The site on this actinomycete carrier domain-containing protein posed a problem of mixed chemistry. One helix presented leucines beside glutamates and a histidine, then ended in a loop with exposed backbone, close to the C-terminal tail. An antibody Fv had to cover the greasy patches without leaving the polar groups between them unpaired.

Target sequence: MYEVLKDILVSELQVREEDVLPTATREEVGLDSLAVLELATALHERLGIEVQDYELLDAGTLADVARLIAERQPGG

Starting Fv: VH: DVQLQESGPSLVKPSQTLSLTCSVTGDSISSGPWSWIRKFPGNRLEYMGYVNPWGNTGYNPSLKSRISITRDTSKNQYYLDLNSVTTEDTATYYCANNALVYWGQGTLVTVSA VL: DIVLTQSPATLSVTPGNSVSLSCRASQSVHIILHWYQQKSHESPRLLIKARNRLMSGIPSRFSGSGSGTDFTLSINSVETEDFGMYFCQQSLNGQYTFGGGTKLEIK

Co-folded model of the target and the binder:
């Protein structure tokens, strides 16, 4: 799940690949409120995952975001 | 080369269940989310919902009590069931990937007594 | 629900002239607005993603602009193959809605 999140951040939201680390915060990778809406949109389009923008804003690190995404899967 | 093709009845009576199949070739249905869209007479398009690679679904709230989208990965097919149809459900039905890039040809379903 | 209103409903044009099609959203969709073409007896075809990203294989005479609530699809020097229906679509937060369409027809 983290690798899929990394691909979306780099390819869809233009985050620099070197800045995408599991310990990075959304602020450290430049994910403002608009970028978080774009992330939620990409998650739905590419994975069929429904996550609200406020849930993504509340996650501390990219590892936390990946865990949130994984919890929305069967068996997750 | 991804191709989608709808199949099912062209005529359904009111109160019955409208059931359609989408056959996908050139890709596995496990690779991404797949959706149904319909186009009413008068050119109004409506997104109906999706099924994702994990079997979870998301439905248009206006249809939530009547719609079911399921899949059979062994046949590389996914399905639409719309319960309790009325003449207002007469439309051309399309299957598509959830990004709405690859579309089937569409199949007209008429709901009439 | 985010309502997308397209205008005009019908646009008659002589080939070679340029046109602009409007899509107005009932609330901001930021840049998450897409444009489709649908010709008679065909499936919708994605032309432009995220307000201005031209899809591979789409002629450069097509372009998109706008943000928030007001969006425009522009076609420079309309060709006979361009006649048909045009729809805008938004995908903000996975709540997809479509505009009512603009019919582009020969004058």
């Amino acid at each position: 799940m983290y690798e899929v999140l990394k691909d979306i951040l780099v390819s869809e939201l233009q985050v620099r690949e070197e800045d995408v680390l599991p310990t990075a915060t959304r602020e450290e990778v430049g994910l403002d409120s608009l970028a978080v809406l774009e992330l939620a949109t990409a998650l739905h389009e590419r994975l069929g995952i429904e996550v609200q923008d406020y849930e993504l804003l509340d996650a501390g690190t990219l590892a936390d975001v990946a865990r949130l995404i994984a919890e929305r899967q069967p068996g997750g | 080369d991804v191709q989608l093709q709808e199949s099912g009845p062209s005529l359904v009576k009111p109160s019955q269940t409208l059931s359609l199949t989408c056959s996908v070739t050139g890709d596995s249905i496990s690779s991404g989310p797949w959706s149904w869209i319909r186009k009413f007479p008068g050119n109004r398009l409506e997104y109906m919902g999706y099924v994702n690679p994990w079997g979870n679904t998301g439905y248009n709230p206006s249809l939530k009590s009547r719609i079911s989208i399921t899949r059979d990965t062994s046949k590389n097919q996914y399905y639409l069931d719309l319960n309790s149809v009325t003449t207002e459900d007469t439309a051309t039905y399309y299957c598509a990937n959830n990004a709405l890039v690859y579309w089937g040809q569409g199949t007209l379903v008429t709901v009439s007594a | 629900d985010i309502v997308l209103t397209q205008s005009p409903a019908t646009l008659s044009v002589t080939p070679g002239n340029s046109v602009s099609l409007s899509c107005r959203a009932s609330q901001s969709v930021h840049i998450i607005l897409h444009w489709y073409q649908q010709k008679s007896h065909e499936s919708p075809r994605l032309l432009i993603k995220a307000r201005n990203r031209l899809m591979s294989g789409i002629p450069s005479r097509f372009s998109g602009s706008g943000s928030g609530t007001d969006f425009t699809l522009s076609i420079n020097s309309v060709e006979t193959e361009d006649f048909g229906m045009y729809f805008c679509q938004q995908s903000l937060n996975g709540q997809y809605t479509f505009g009512g369409g603009t019919k582009l027809e020969i004058k």

All structures and binding changes described here were computed from modelled interfaces, and none was measured. Residues are numbered sequentially along each chain.

The first step was heavy-chain Y50L in CDR-H2. The tyrosine lay against target H44, G48 and E50, hydrogen-bonding to E50 and the G48 backbone. The predicted outcome was a gain in binding, and this became the running best. Leucine still covered target H44 and G48 but made neither bond. Heavy-chain A99 met target E45 and the light-chain N93 backbone bonded to target T41, while light-chain S91 and Y96 lost hydrogen bonds. The smaller side chain may have let the Fv settle more favorably.

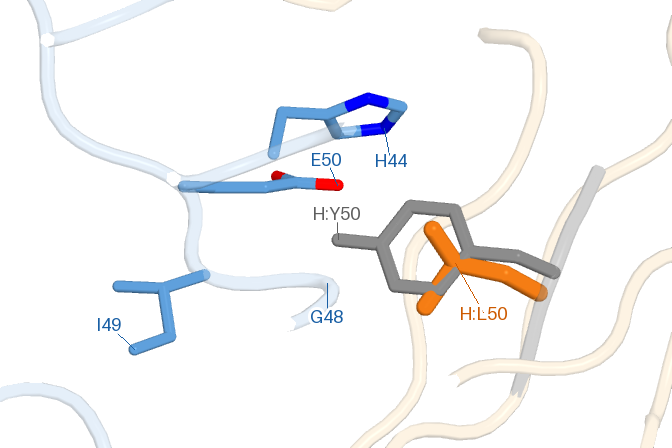
Heavy-chain Y50L near target H44, G48 and E50, with the old side chain gray, the new one orange and target residues blue. Dashes in these pictures mark polar contacts in a single prediction; the text counts only contacts that most of the models share.

Next came light-chain L92D in CDR-L3, where leucine rested on target L37. In the model, this sharply reduced binding. No reliable pose emerged, plausibly because a carboxylate pays to shed water and gets nothing back from a leucine.

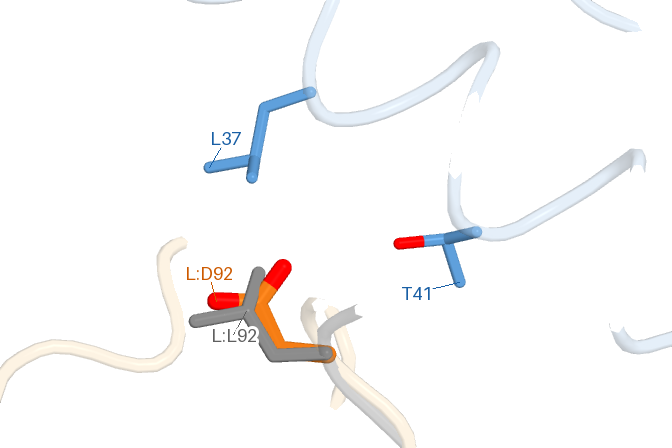
Light-chain L92D, placed on the earlier pose, near target L37 and T41.

Heavy-chain P53L replaced a CDR-H2 proline that only grazed target L47. It was expected to weaken the complex and was dropped. Leucine did reach L47 more fully, but heavy-chain N52 and N56 lost their hydrogen bonds to target Q73, suggesting that proline had held the loop in a useful shape.

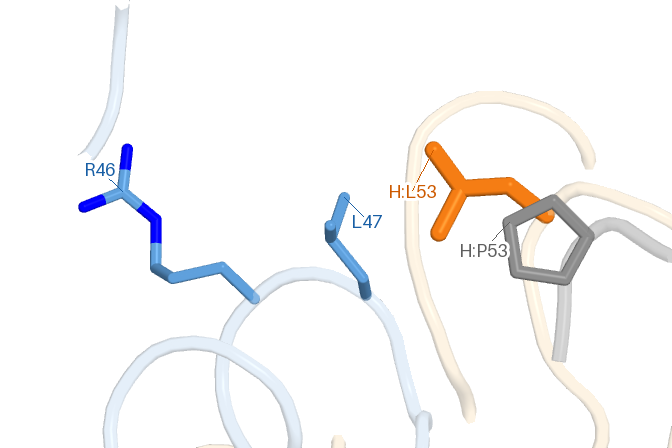
Heavy-chain P53L beside target R46 and L47.

Light-chain I31H changed a CDR-L1 isoleucine at the fringe of target E38. The computed outcome was stronger binding, and the mutation joined Y50L in the running best. Histidine lay against E38 and hydrogen-bonded to it, probably suiting a carboxylate better than a hydrocarbon could. Light-chain N93 also gained contact with target L37 and a bond to target Q52.

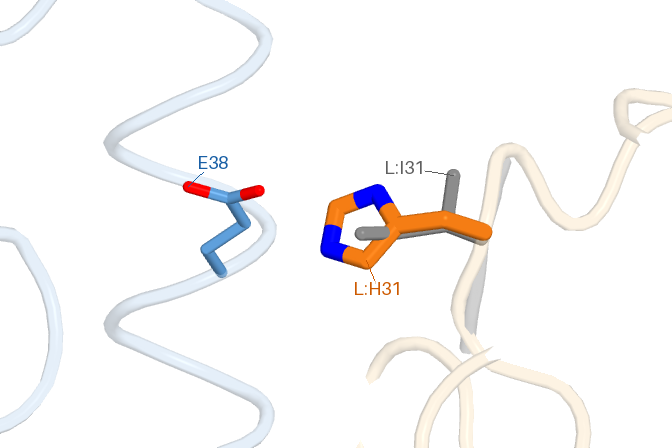
Light-chain I31H beside target E38.

The following step was light-chain N93L. This CDR-L3 asparagine touched target L37, hydrogen-bonded to target Q52 and D53, and used its backbone to bond to target T41. In this binder, the mutation reduced predicted binding. Leucine kept the backbone bond and contacted L37 and D53, but the side-chain bonds disappeared, as did those from heavy-chain N52 and N56 to target Q73. Those losses probably outweighed the new packing.

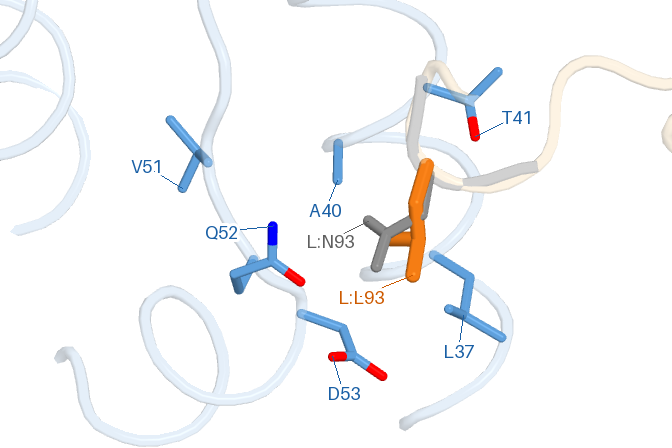
Light-chain N93L among target L37, T41, Q52 and D53.

Light-chain G94V altered the neighboring glycine, whose backbone hydrogen-bonded to target H44. The complex was expected to be much weaker, and the model could not place the Fv with confidence. A branched side chain may have crowded the turn or excluded a backbone conformation open to glycine.

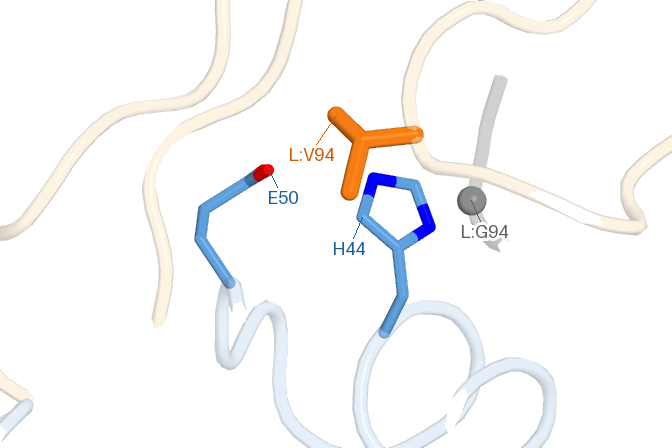
Light-chain G94V, placed on the earlier pose, near target H44 and E50.

Heavy-chain L50Y returned tyrosine to the spot where leucine covered target H44 and G48, now with light-chain H31 present. The predicted outcome was a loss of binding. Tyrosine recovered its bonds to target G48 and E50, but light-chain N93 lost its contact with target L37 and its bond to target Q52. Local hydrogen bonds apparently came at the cost of fit elsewhere.

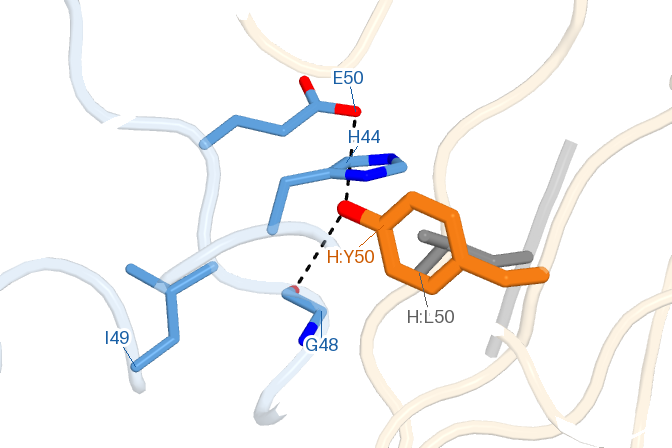
Heavy-chain L50Y near target H44, G48 and E50.

One step combined heavy-chain L50I and N98E with light-chain S91V. The leucine touched target H44 and G48, the CDR-H3 asparagine bonded to both backbone and side chain of H44, and the serine skimmed target T41. Together they greatly reduced modelled binding, leaving no trustworthy pose. A new glutamate near target E45 could have been repelled, but the mutations were not tested separately.

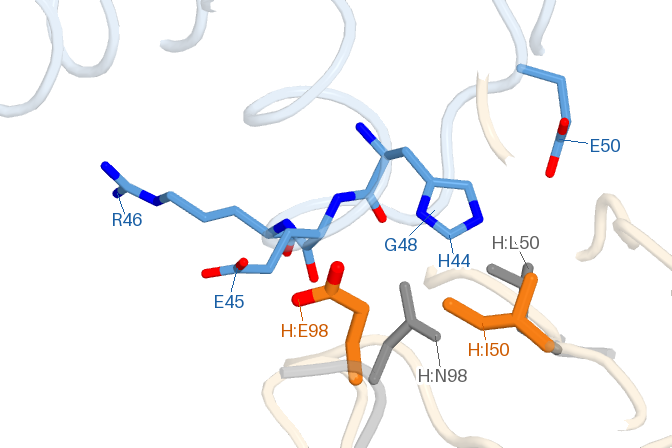
Heavy-chain N98E and L50I, placed on the earlier pose, near target H44, E45 and G48.

Heavy-chain W54Q exchanged the CDR-H2 tryptophan that spread across target M1, L47, I49, Q73 and G76. It was expected to weaken the complex severely. No convincing arrangement was found, presumably because glutamine could not replace the broad indole face on this largely nonpolar patch.

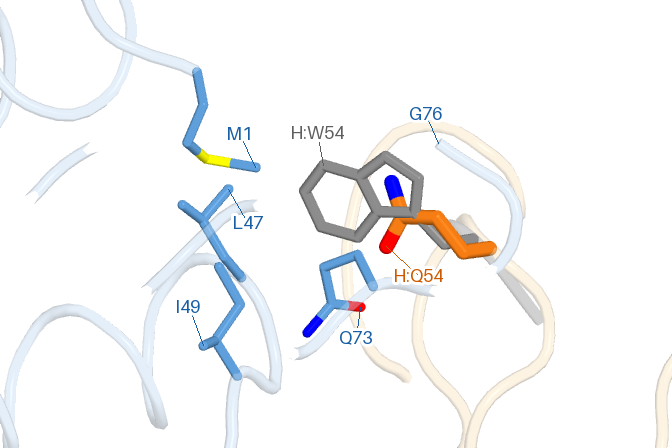
Heavy-chain W54Q, placed on the earlier pose, near target M1, L47, I49 and Q73.

Heavy-chain P33S and N52T were then tried with light-chain L92I. The CDR-H1 proline sat against target R46, L47 and G48, the asparagine bonded to target Q73 and the G48 backbone, and the leucine touched target L37. The computed outcome was a large loss of binding, without a dependable structure. Disturbing two neighbors of G48 at once may have been responsible, though no single mutation could be blamed.

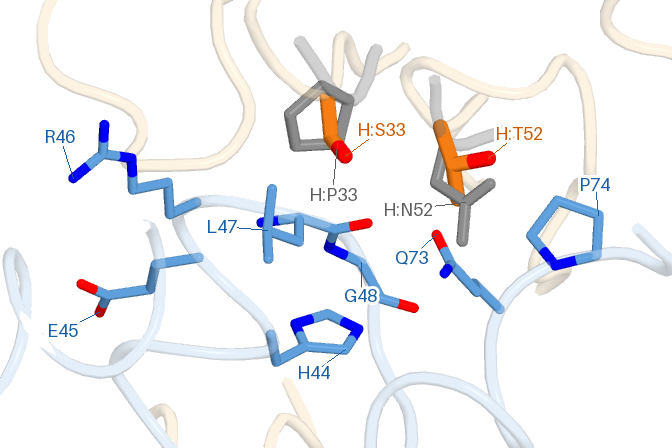
Heavy-chain P33S and N52T near target R46, L47, G48 and Q73.

Heavy-chain N52Q alone lengthened that same asparagine between target G48 and Q73. In the model, it cut binding drastically and left the pose uncertain. Since the amide was retained, the likely explanation was reach: an extra methylene would displace it from its partners.

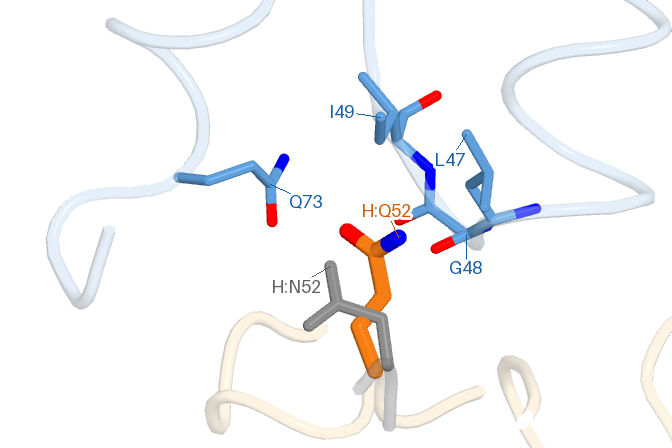
Heavy-chain N52Q, placed on the earlier pose, near target G48 and Q73.

Light-chain N93I revisited the asparagine that bonded to target T41, Q52 and D53. A far weaker complex was predicted, with no credible docking. Isoleucine lacked the amide, as leucine had, and its branching next to the backbone may explain why it fared worse still.

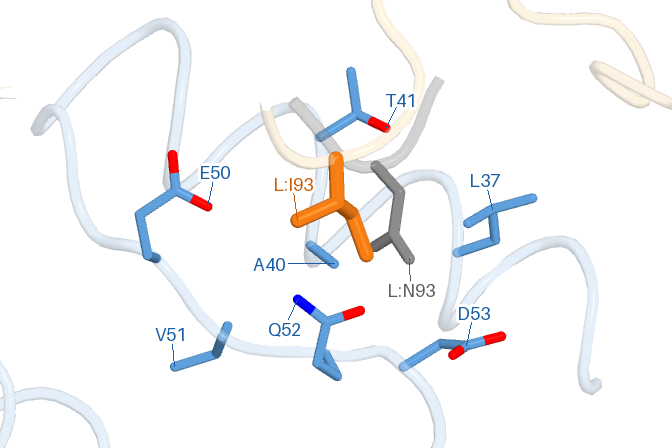
Light-chain N93I among target L37, T41, Q52 and D53.

Heavy-chain N56Q extended a CDR-H2 asparagine that hydrogen-bonded to target Q73. The modelled outcome was weaker binding. Glutamine lay against target Q73 and P74 without that bond, and heavy-chain N52 lost its bonds to target G48 and Q73. The longer side chain seemed to disturb its neighbor's footing.

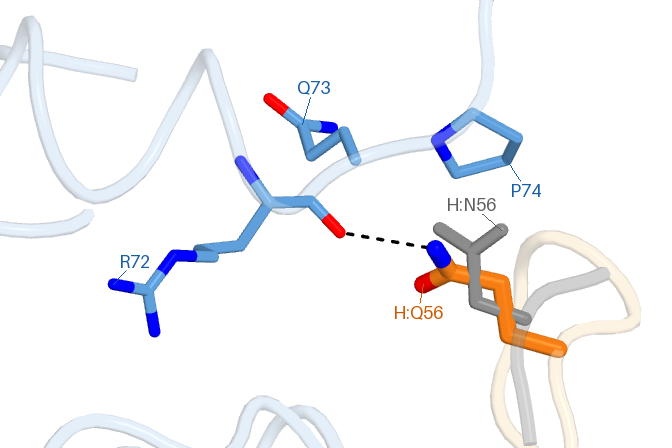
Heavy-chain N56Q beside target R72, Q73 and P74.

Heavy-chain N98L came with light-chain N93D and Y96V. Heavy-chain N98 and light-chain Y96 both engaged target H44, while light-chain N93 bonded to target T41, Q52 and D53. The combination strongly reduced predicted binding, and no pose could be trusted. Stripping partners from H44 and putting an acid beside D53 were both plausible causes.

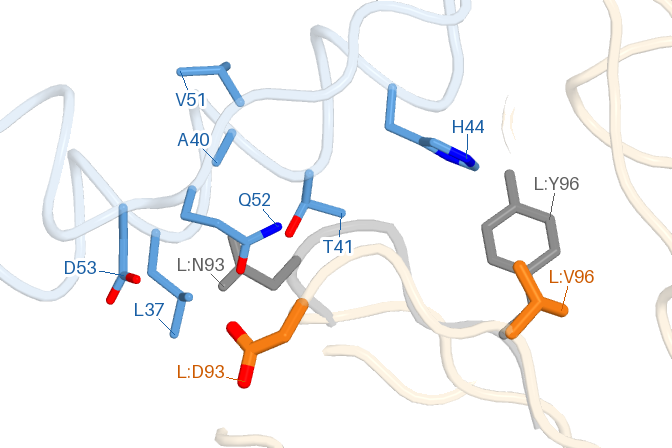
Light-chain N93D and Y96V, placed on the earlier pose, near target H44, Q52 and D53.

Heavy-chain N56G was combined with light-chain L92I and N93L. The old residues respectively bonded to target Q73, touched target L37, and bonded to target T41, Q52 and D53. The trio was expected to strengthen the complex and entered the running best. Glycine only brushed the target's tail, isoleucine kept the L37 contact, and leucine rested on D53 while retaining the backbone bond to T41. These contacts did not readily explain the gain. Because N93L alone had been unfavorable, its companions apparently offset or altered its effect.

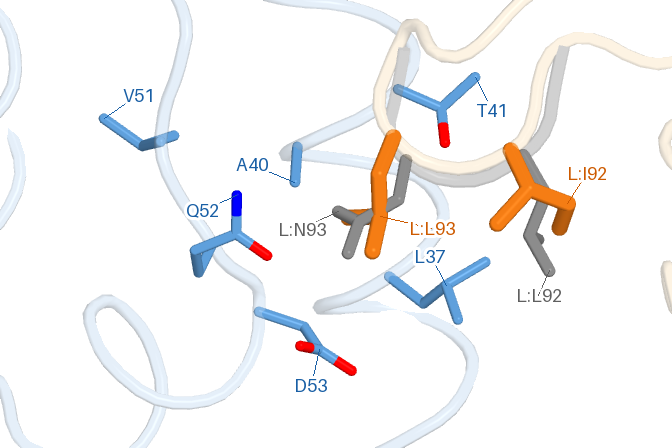
Light-chain N93L and L92I among target L37, T41 and D53.

Heavy-chain N52S and T57N were tried with light-chain H31N. The asparagine now bonded to the backbones of target G48 and Q73, the threonine lightly touched target G75, and the histidine bonded to target E38. The predicted outcome was a steep loss of binding, with no well-defined pose. Shorter side chains at heavy-chain 52 and light-chain 31 may have fallen short of their partners, although the effects could not be separated.

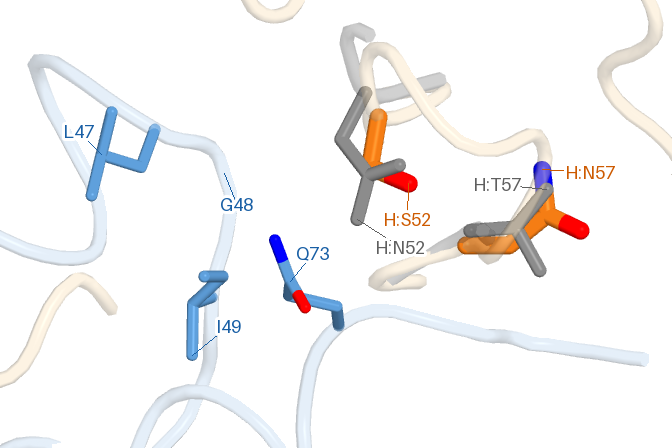
Heavy-chain N52S and T57N, placed on the earlier pose, near target G48 and Q73.

The best design overall carried heavy-chain Y50L and N56G with light-chain I31H, L92I and N93L. It was predicted to bind far better than the starting Fv, through a confidently modelled interface.

Final Fv: VH: DVQLQESGPSLVKPSQTLSLTCSVTGDSISSGPWSWIRKFPGNRLEYMGLVNPWGGTGYNPSLKSRISITRDTSKNQYYLDLNSVTTEDTATYYCANNALVYWGQGTLVTVSA VL: DIVLTQSPATLSVTPGNSVSLSCRASQSVHHILHWYQQKSHESPRLLIKARNRLMSGIPSRFSGSGSGTDFTLSINSVETEDFGMYFCQQSILGQYTFGGGTKLEIK

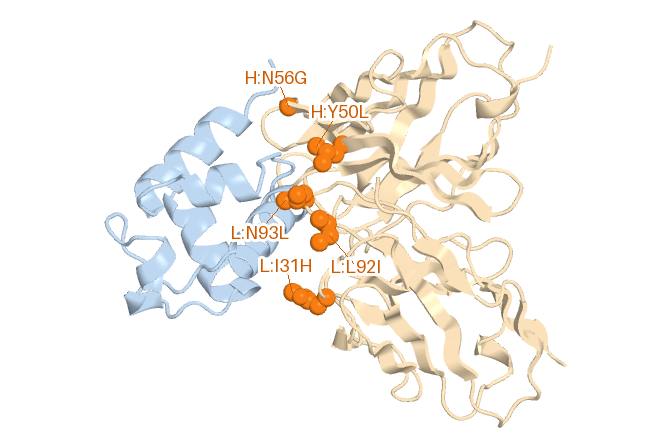
The final complex, with the target pale blue, the binder pale orange and side chains that differ from the start as orange spheres.

The predictions favored a binder that gripped the end of the target helix with a broad aromatic at heavy-chain 54, over target M1, L47 and I49, and an amide of asparagine's length at heavy-chain 52, against the target G48 backbone. Around target H44, they preferred leucine to tyrosine at heavy-chain 50, alongside the retained heavy-chain N98 and light-chain Y96. Farther along, they favored a hydrogen-bonding histidine at light-chain 31 for target E38 and an aliphatic residue at light-chain 92 for target L37. Heavy-chain P33 and the salt bridge from light-chain K49 to target E45 persisted, though neither was probed alone.

Leucine at light-chain 93 was favored only in company with light-chain I92 and heavy-chain G56. The predictions argued against placing an acid on target L37, lengthening the CDR-H2 asparagines, putting beta-branched residues at light-chain 93 or 94, and trading heavy-chain P53 for extra packing.